Binder design against the chemotaxis protein CheX

The surface of bacterial CheX covered by this binder was a stretch of β-sheet together with the loops along its border. The binder, a helical miniprotein of 77 residues, lay across it mainly through its first helix.

Target sequence: MGLNGNIHERELRAFIEATVHFFGHTTGTPPNIGTPFLRDSEEEFYTYTGVIGISGERRGCVYFSAEPEMLREILRAEGEPDLSHDALCDLVGEIANTISGNVRRELGNRFMIAVPVVLEGKPERLRLPEQVRAYVIPVEWRGHRSLLIIALE

Starting binder: MLTKSIILEIYAVLAIIFGEAGMKIFHEIMSEAKKAKSEEEAKKVARETLDEQLAGYDFDPDDKKQAKKEIEEILSE

Predicted structure:
């Protein structure tokens, strides 16, 4: 089925739809979704990354990585005055959580999500576990860039 | 103190191999590693805590071996 094993097309579609829904509902402006592709070892993350563990019927991680100005513009669209680094960290984690939670609602309650972990700063490297392949979904919103990375076993 | 990259990489290994139990192991590792006063001490504590935690679970031995291998590679960067 077209994507070489680790992620079902239905799951990938659910993540894309959840992302479009998040931006549309939160900001009033939907994002542009790029063509999903398999991550290679040299994929660069942006400045803020939230990661959330998946367990239950599937196991893995979902990463959302975004430019700082994207996160600031989302906060501005929500009317939030606090644009500090802490606020951006909280937001990037919340985005990862919200997207994954919307996917959980669509795919069933046995798709459990964990509390997100957040990285501020670009890592020199960020390896993925050997057992998984990850798909990258480029997400552009109002000229700002982000990546959604889906690593399911 | 473990770097943020190391923290995220350990999180991913444990979540993918062990699911929810892996999350519990991750939090125990972080709790113990926070007590360390240097990065090298934190890495040593992380290794020790991982071994202690895995011994308490009835996981597939191949999964335990894979997790130890991947986490050691992470800690050796």
């Amino acid at each position: 089925m077209g994507l070489n094993g680790n992620i079902h097309e239905r799951e990938l579609r659910a993540f894309i739809e959840a992302t479009v829904h998040f931006f549309g509902h939160t900001t009033g402006t939907p994002p542009n979704i790029g063509t999903p592709f398999l991550r290679d070892s040299e994929e660069e993350f942006y400045t803020y990354t939230g990661v959330i563990g998946i367990s239950g019927e599937r196991r893995g991680c979902v990463y959302f990585s975004a430019e700082p100005e994207m996160l600031r513009e989302i906060l501005r669209a929500e009317g939030e005055p606090d644009l500090s680094h802490d606020a951006l960290c909280d937001l990037v984690g919340e985005i990862a959580n919200t997207i994954s939670g919307n996917v959980r609602r669509e795919l069933g309650n046995r798709f459990m999500i964990a509390v997100p972990v957040v990285l501020e700063g670009k890592p020199e490297r960020l390896r993925l576990p050997e057992q998984v392949r990850a798909y990258v979904i480029p997400v552009e919103w109002r000229g700002h860039r982000s990546l959604l990375i889906i690593a399911l076993e | 103190m473990l770097t943020k990259s190391i923290i995220l990489e350990i999180y991913a290994v444990l979540a993918i191999i062990f699911g929810e139990a892996g999350m519990k192991i991750f939090h125990e590792i972080m709790s113990e590693a926070k007590k360390a006063k240097s990065e090298e001490e934190a890495k040593k504590v992380a290794r020790e805590t991982l071994d202690e935690q895995l011994a308490g679970y009835d996981f597939d031995p191949d999964d335990k071996k894979q997790a130890k291998k991947e986490i050691e590679e992470i800690l050796s960067e």

All structures and effects described here were computed, and none was confirmed by experiment. Each step was made on the best design so far, the current lead, and compared with it. Edits always refer to binder residues.

Step 1. The edit I17Y replaced an isoleucine in helix 1 that lay against the target's Gln131 and made a backbone hydrogen bond to Arg59. It was predicted to be neutral and was not kept. Tyrosine preserved both contacts and added a hydrogen bond to Gln131, but the binder's Glu9 and Lys69 lost salt bridges while its Glu77 gained one. The changes may have canceled out.

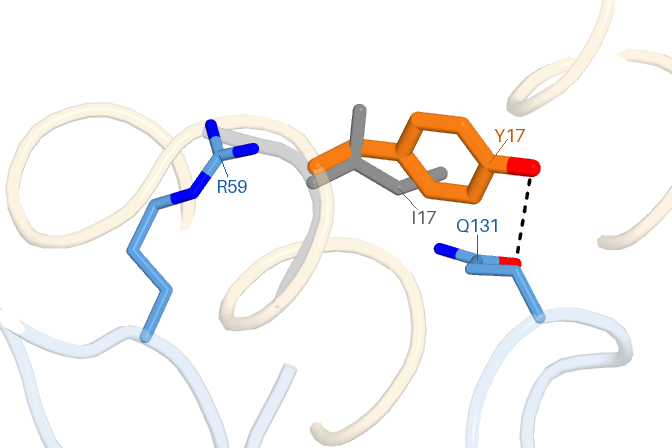
I17Y beside the target's Arg59 and Gln131, with the old side chain in gray, the new one in orange and target residues in blue. Dashes in these pictures mark polar contacts in a single prediction; the text goes by what most predictions agree on, which may be fewer bonds.

Step 2. L8D put aspartate in place of a helix 1 leucine that rested on the target's Val51, Val117 and Leu119. The variant ranked far lower, and no reliable binding mode emerged. A carboxylate pressed against these nonpolar strand residues would give up its water with no partner in return, a likely cause of the loss.

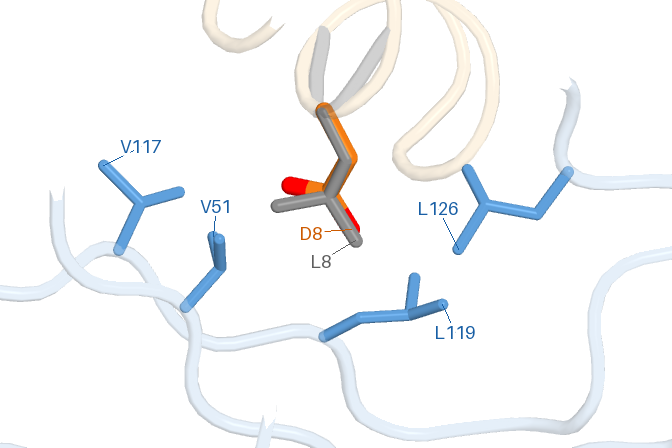
L8D, overlaid on the earlier design's pose, with the target's Val51, Val117, Leu119 and Leu126.

Step 3. F18L changed a helix 1 phenylalanine that only grazed the target's Arg59. Predicted binding was improved, and this became the current lead. Leucine was just as peripheral, but elsewhere the binder's Lys4 reached Pro123, its Glu77 paired with Arg127, and helix 4 lost both favorable and repulsive contacts with Glu130. The benefit was probably indirect, perhaps a shift in how the helices sat.

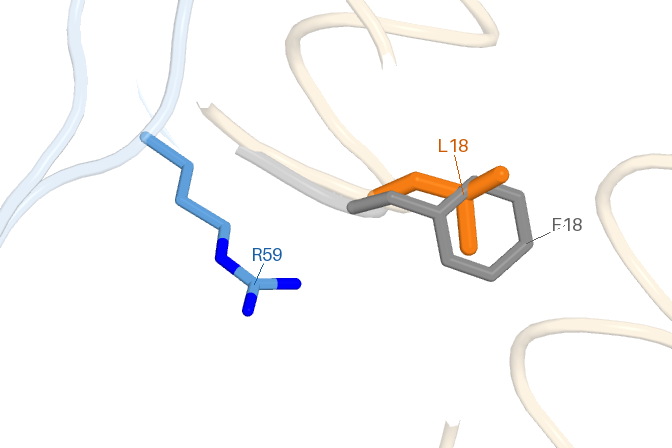
F18L near the target's Arg59.

Step 4. E9R reversed the charge of a glutamate that formed a salt bridge with the target's Arg125, lay along Leu126 and Arg127, and hydrogen-bonded to the Arg127 backbone. The edit was predicted to be strongly deleterious, leaving the binder's placement uncertain. Arginine would bring positive charge to a loop already carrying two arginines, and it lacks the carboxylate to accept a backbone hydrogen bond.

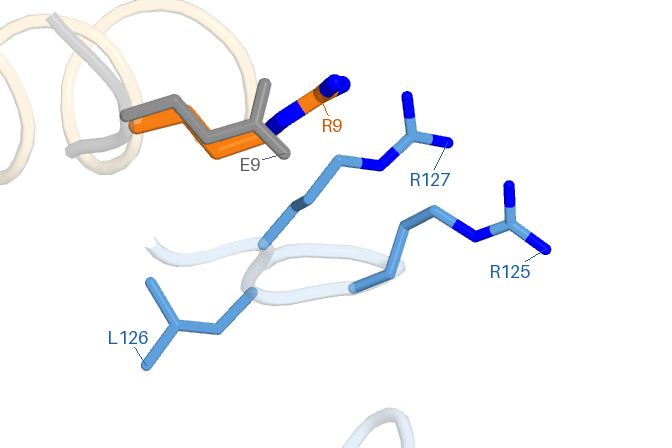
E9R with the target's Arg125, Leu126 and Arg127.

Step 5. K4F replaced a lysine near the start of helix 1 that lay over the target's Glu120, Gly121 and Pro123. The variant underperformed in silico. Phenylalanine kept those neighbors and added Leu119, so lost contact was not the explanation. A rigid ring may have fitted this turn less well than a flexible chain.

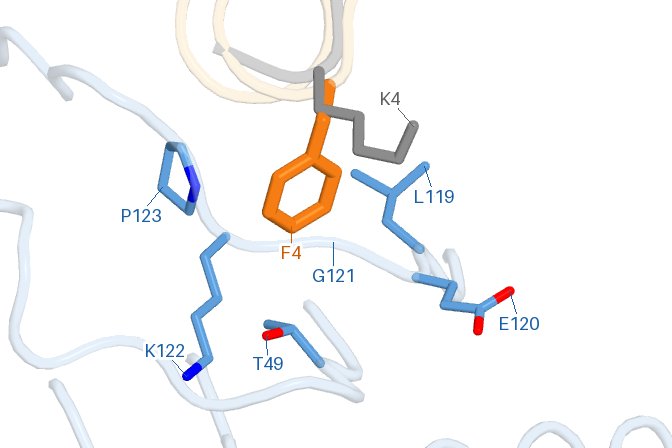
K4F against the target's stretch from Leu119 to Pro123.

Step 6. E70K swapped the charge of a helix 4 glutamate that touched the target's Pro129. Predicted binding was essentially unchanged, and the current lead stayed. Lysine formed a salt bridge with Glu130 instead, and the binder's Glu9 gained one with Arg127. Ion pairs at the rim compete with water, which may be why these brought no advantage.

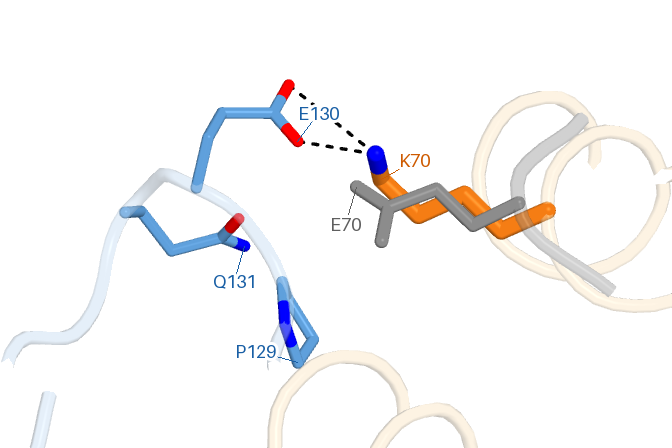
E70K with the target's Pro129, Glu130 and Gln131.

Step 7. L18D replaced the leucine introduced in step 3, which hardly met the target's Arg59. This design scored below the current lead. Aspartate did not engage the arginine either. Helix 1 gained some contacts on the sheet, but the binder's Lys4 and Leu8 left Pro123 and its Ser5 lost a hydrogen bond to the Glu124 backbone. Aspartate is a poor helix former and may have disturbed the helix or its seating.

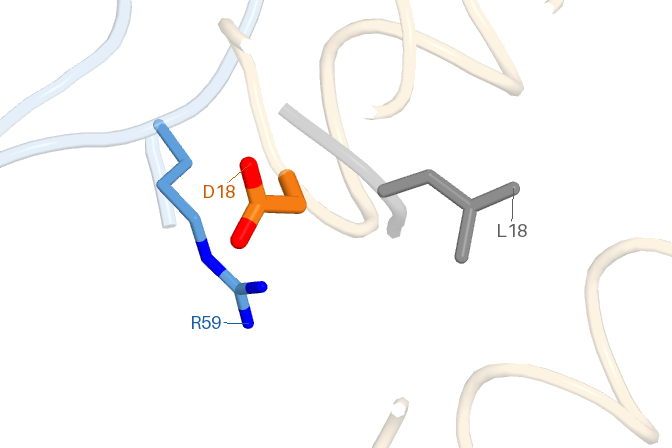
L18D near the target's Arg59.

Step 8. A12I enlarged a helix 1 alanine that sat just within reach of the target's Cys61, Tyr63, Leu128 and Pro129. The variant ranked far lower and had no dependable docked arrangement. What looked like spare room was probably too tight for a β-branched side chain, which would prop the helix away from the target.

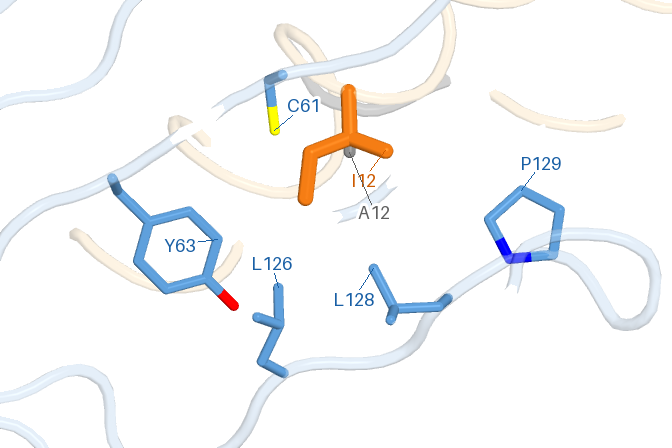
A12I among the target's Cys61, Tyr63, Leu128 and Pro129.

Step 9. L8I and F26Y were made together. The binder's Leu8 now lay on the target's Leu119 and Pro123, and Phe26 in helix 2 lay on Val117. Predicted binding was reduced. Tyr26 kept its contact, while Ile8 touched Val51, Val117, Leu119 and Leu126 but no longer Pro123. The binder's Ser5 also lost its hydrogen bonds to the backbone of Glu124 and Arg125. A weaker hold on that loop may have been the cost, though neither edit could be singled out.

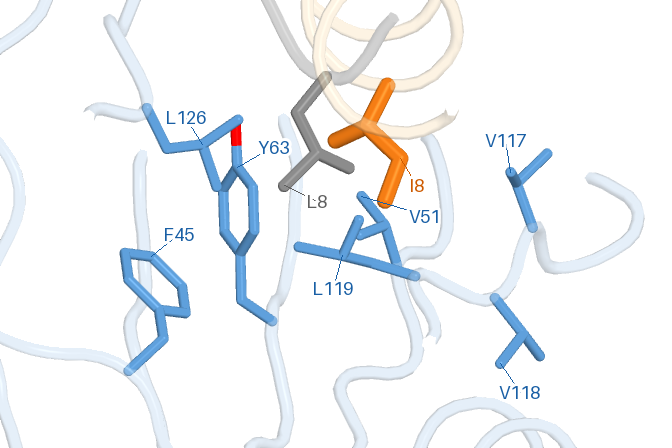
L8I with the target's Val51, Val117, Leu119 and Leu126.

Step 10. Y11H replaced a helix 1 tyrosine that covered the target's Val51, Ile52, Gly53, Cys61 and Val117 and hydrogen-bonded to the Gly53 backbone. The edit was predicted to be beneficial and was carried forward. Histidine made only light contact with the same residues, so the contacts did not account for the gain. Possibly the smaller ring let the helix settle more comfortably on the sheet.

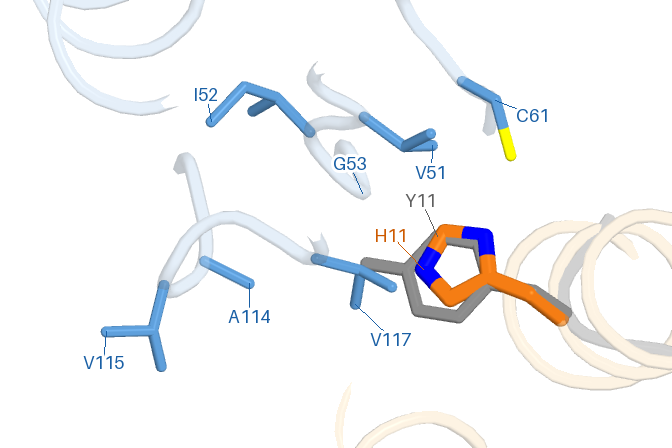
Y11H over the target's Val51, Ile52, Gly53, Cys61 and Val117.

Step 11. L8D was tried on the new current lead, where the leucine touched the target's Leu119 and Pro123. It scored far below that design, again without a trustworthy model of the complex. The same result in two backgrounds suggested that this patch needed a nonpolar partner.

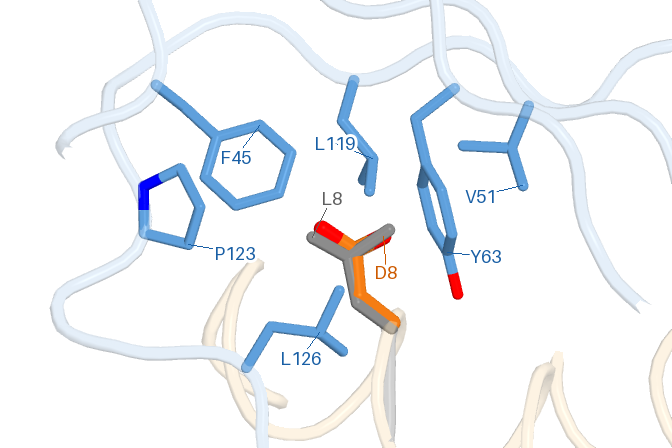
L8D, superimposed on the earlier design's pose, with the target's Val51, Tyr63, Leu119 and Pro123.

Step 12. K4W placed tryptophan where lysine lay across the target's Glu120, Gly121 and Pro123. The variant ranked lower. Tryptophan met Leu119 and hydrogen-bonded to the Glu120 backbone, but it gave up the packing on Gly121 and Pro123. As with phenylalanine, a bulky aromatic seemed poorly matched to the turn.

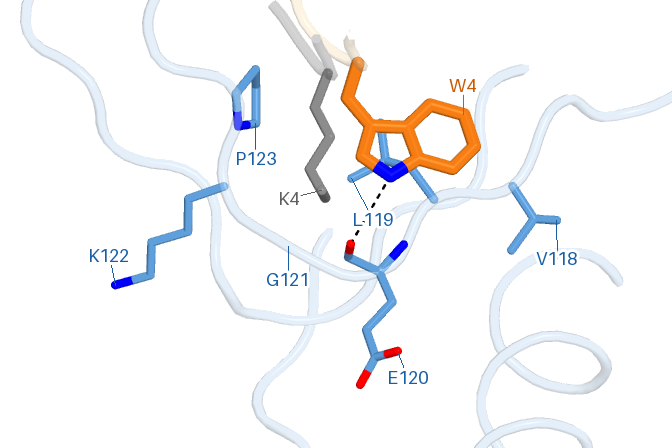
K4W beside the target's Leu119, Glu120, Gly121 and Pro123.

Step 13. I16Y was combined with D63E. The binder's Ile16 rested on the target's Gly60, Pro129 and Val132, while its Asp63, in helix 4, only brushed Arg59. The pair underperformed in silico. Glu63 stayed marginal, whereas Tyr16 extended to Arg59, Ala151 and Glu153 and hydrogen-bonded to the Ala151 backbone. Meanwhile the binder's Glu9 lost Leu126 and its Gln66 lost a hydrogen bond to Gln131. The ring may have displaced its neighbors, but its effect was not isolated.

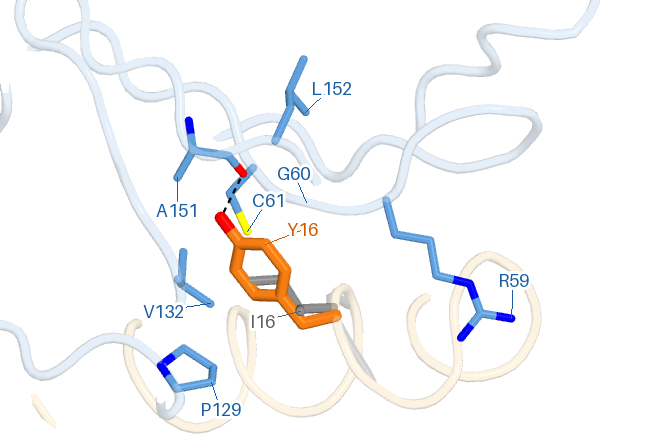
I16Y with the target's Arg59, Gly60, Pro129, Val132 and Ala151.

Step 14. L18F restored the original residue where leucine skirted the target's Arg59, and F26E replaced the phenylalanine resting on Val117. Predicted binding was greatly reduced, with no convincing placement of the binder. Phe18 had allowed docking in the starting design, so a charge against Val117 was the likelier culprit, although both edits could have contributed.

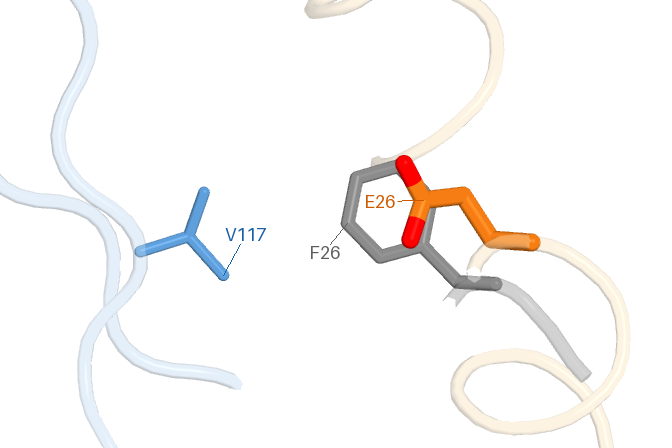
F26E next to the target's Val117.

Step 15. E9R was made in a background where the glutamate lay along the target's Leu126 and Arg127 and hydrogen-bonded to the Arg127 backbone. The variant scored far below the current lead. The new arginine sat close to Arg127, positive against positive, and the binder's Ser5 and Glu77 lost their links to Glu124 and Arg125, respectively. This supported the repulsion inferred in step 4.

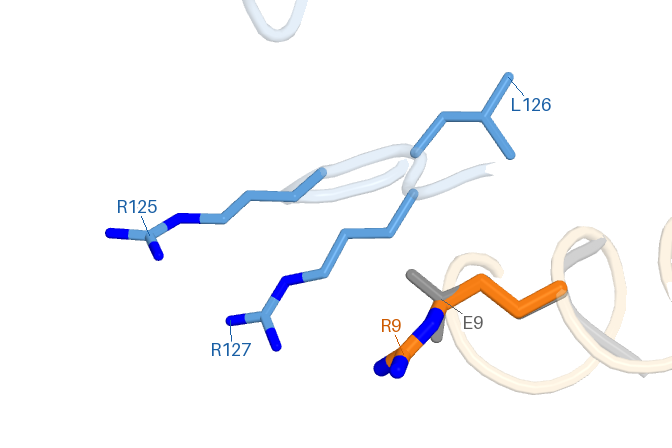
E9R alongside the target's Arg125, Leu126 and Arg127.

Step 16. K4V and I16V shortened two helix 1 side chains. Lys4 had covered the target's Glu120, Gly121 and Pro123, and Ile16 had covered Gly60, Pro129 and Val132. The variant outperformed the current lead in silico and replaced it. Val4 touched Leu119, Gly121 and Pro123, while Val16 touched Pro129, Gln131 and Val132 and made a backbone hydrogen bond to Arg59. The binder's Leu8 also reached Tyr63, and its Ala12 reached Pro129. Smaller side chains may have let the helix seat more closely, but the credit could not be divided between them.

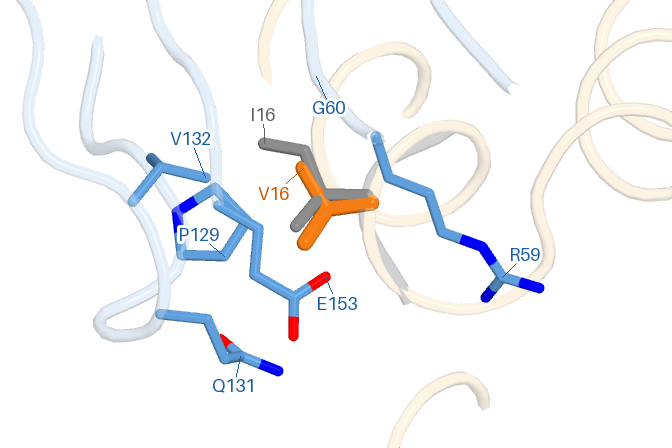
I16V with the target's Arg59, Pro129, Gln131 and Val132.

The best design overall was the one from step 16, carrying K4V, Y11H, I16V and F18L. It ranked far higher than the starting binder, and its interface was predicted with confidence.

Final binder: MLTVSIILEIHAVLAVILGEAGMKIFHEIMSEAKKAKSEEEAKKVARETLDEQLAGYDFDPDDKKQAKKEIEEILSE

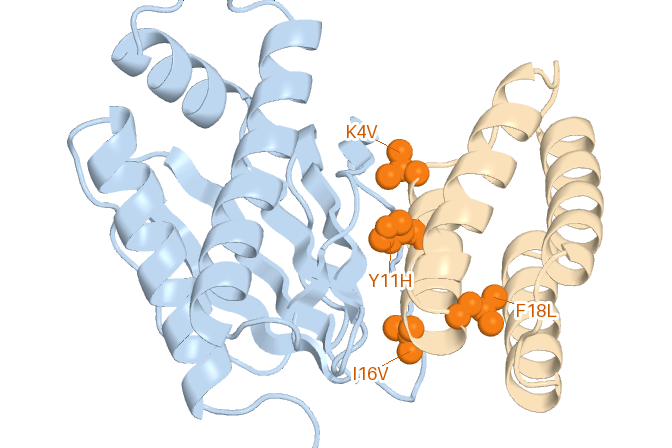
The final complex, with the target in pale blue, the binder in pale orange and the side chains that differ from the start as orange spheres.

On this surface of CheX, the predictions favored a helix with compact side chains facing the target. The nonpolar center was the binder's Leu8, on the target's Tyr63, Leu119 and Pro123, supported by Ile7 on Leu119 and, from helix 2, Met23 on Ala114 and Phe26 on Val117. Position 12 was better left as alanine, position 11 preferred histidine to tyrosine over Val51 and Val117, and valines at 4 and 16 were favored as a pair. Leucine was the best residue tried at position 18, despite its minimal contact. On the polar side, the binder's Ser5 and Glu9 held the backbone of the target's loop from Glu124 to Arg127, its Glu77 paired with Arg125, and the backbone at 16 and 17 bonded to Arg59.

The predictions argued most strongly against an acidic residue at position 8, a positive charge at 9 and added bulk at 12. They also disfavored large aromatics at 4 and aspartate at 18, and, on evidence from paired edits only, tyrosine at 16 and glutamate at 26. Extra hydrogen bonds or salt bridges at the rim brought no predicted gain.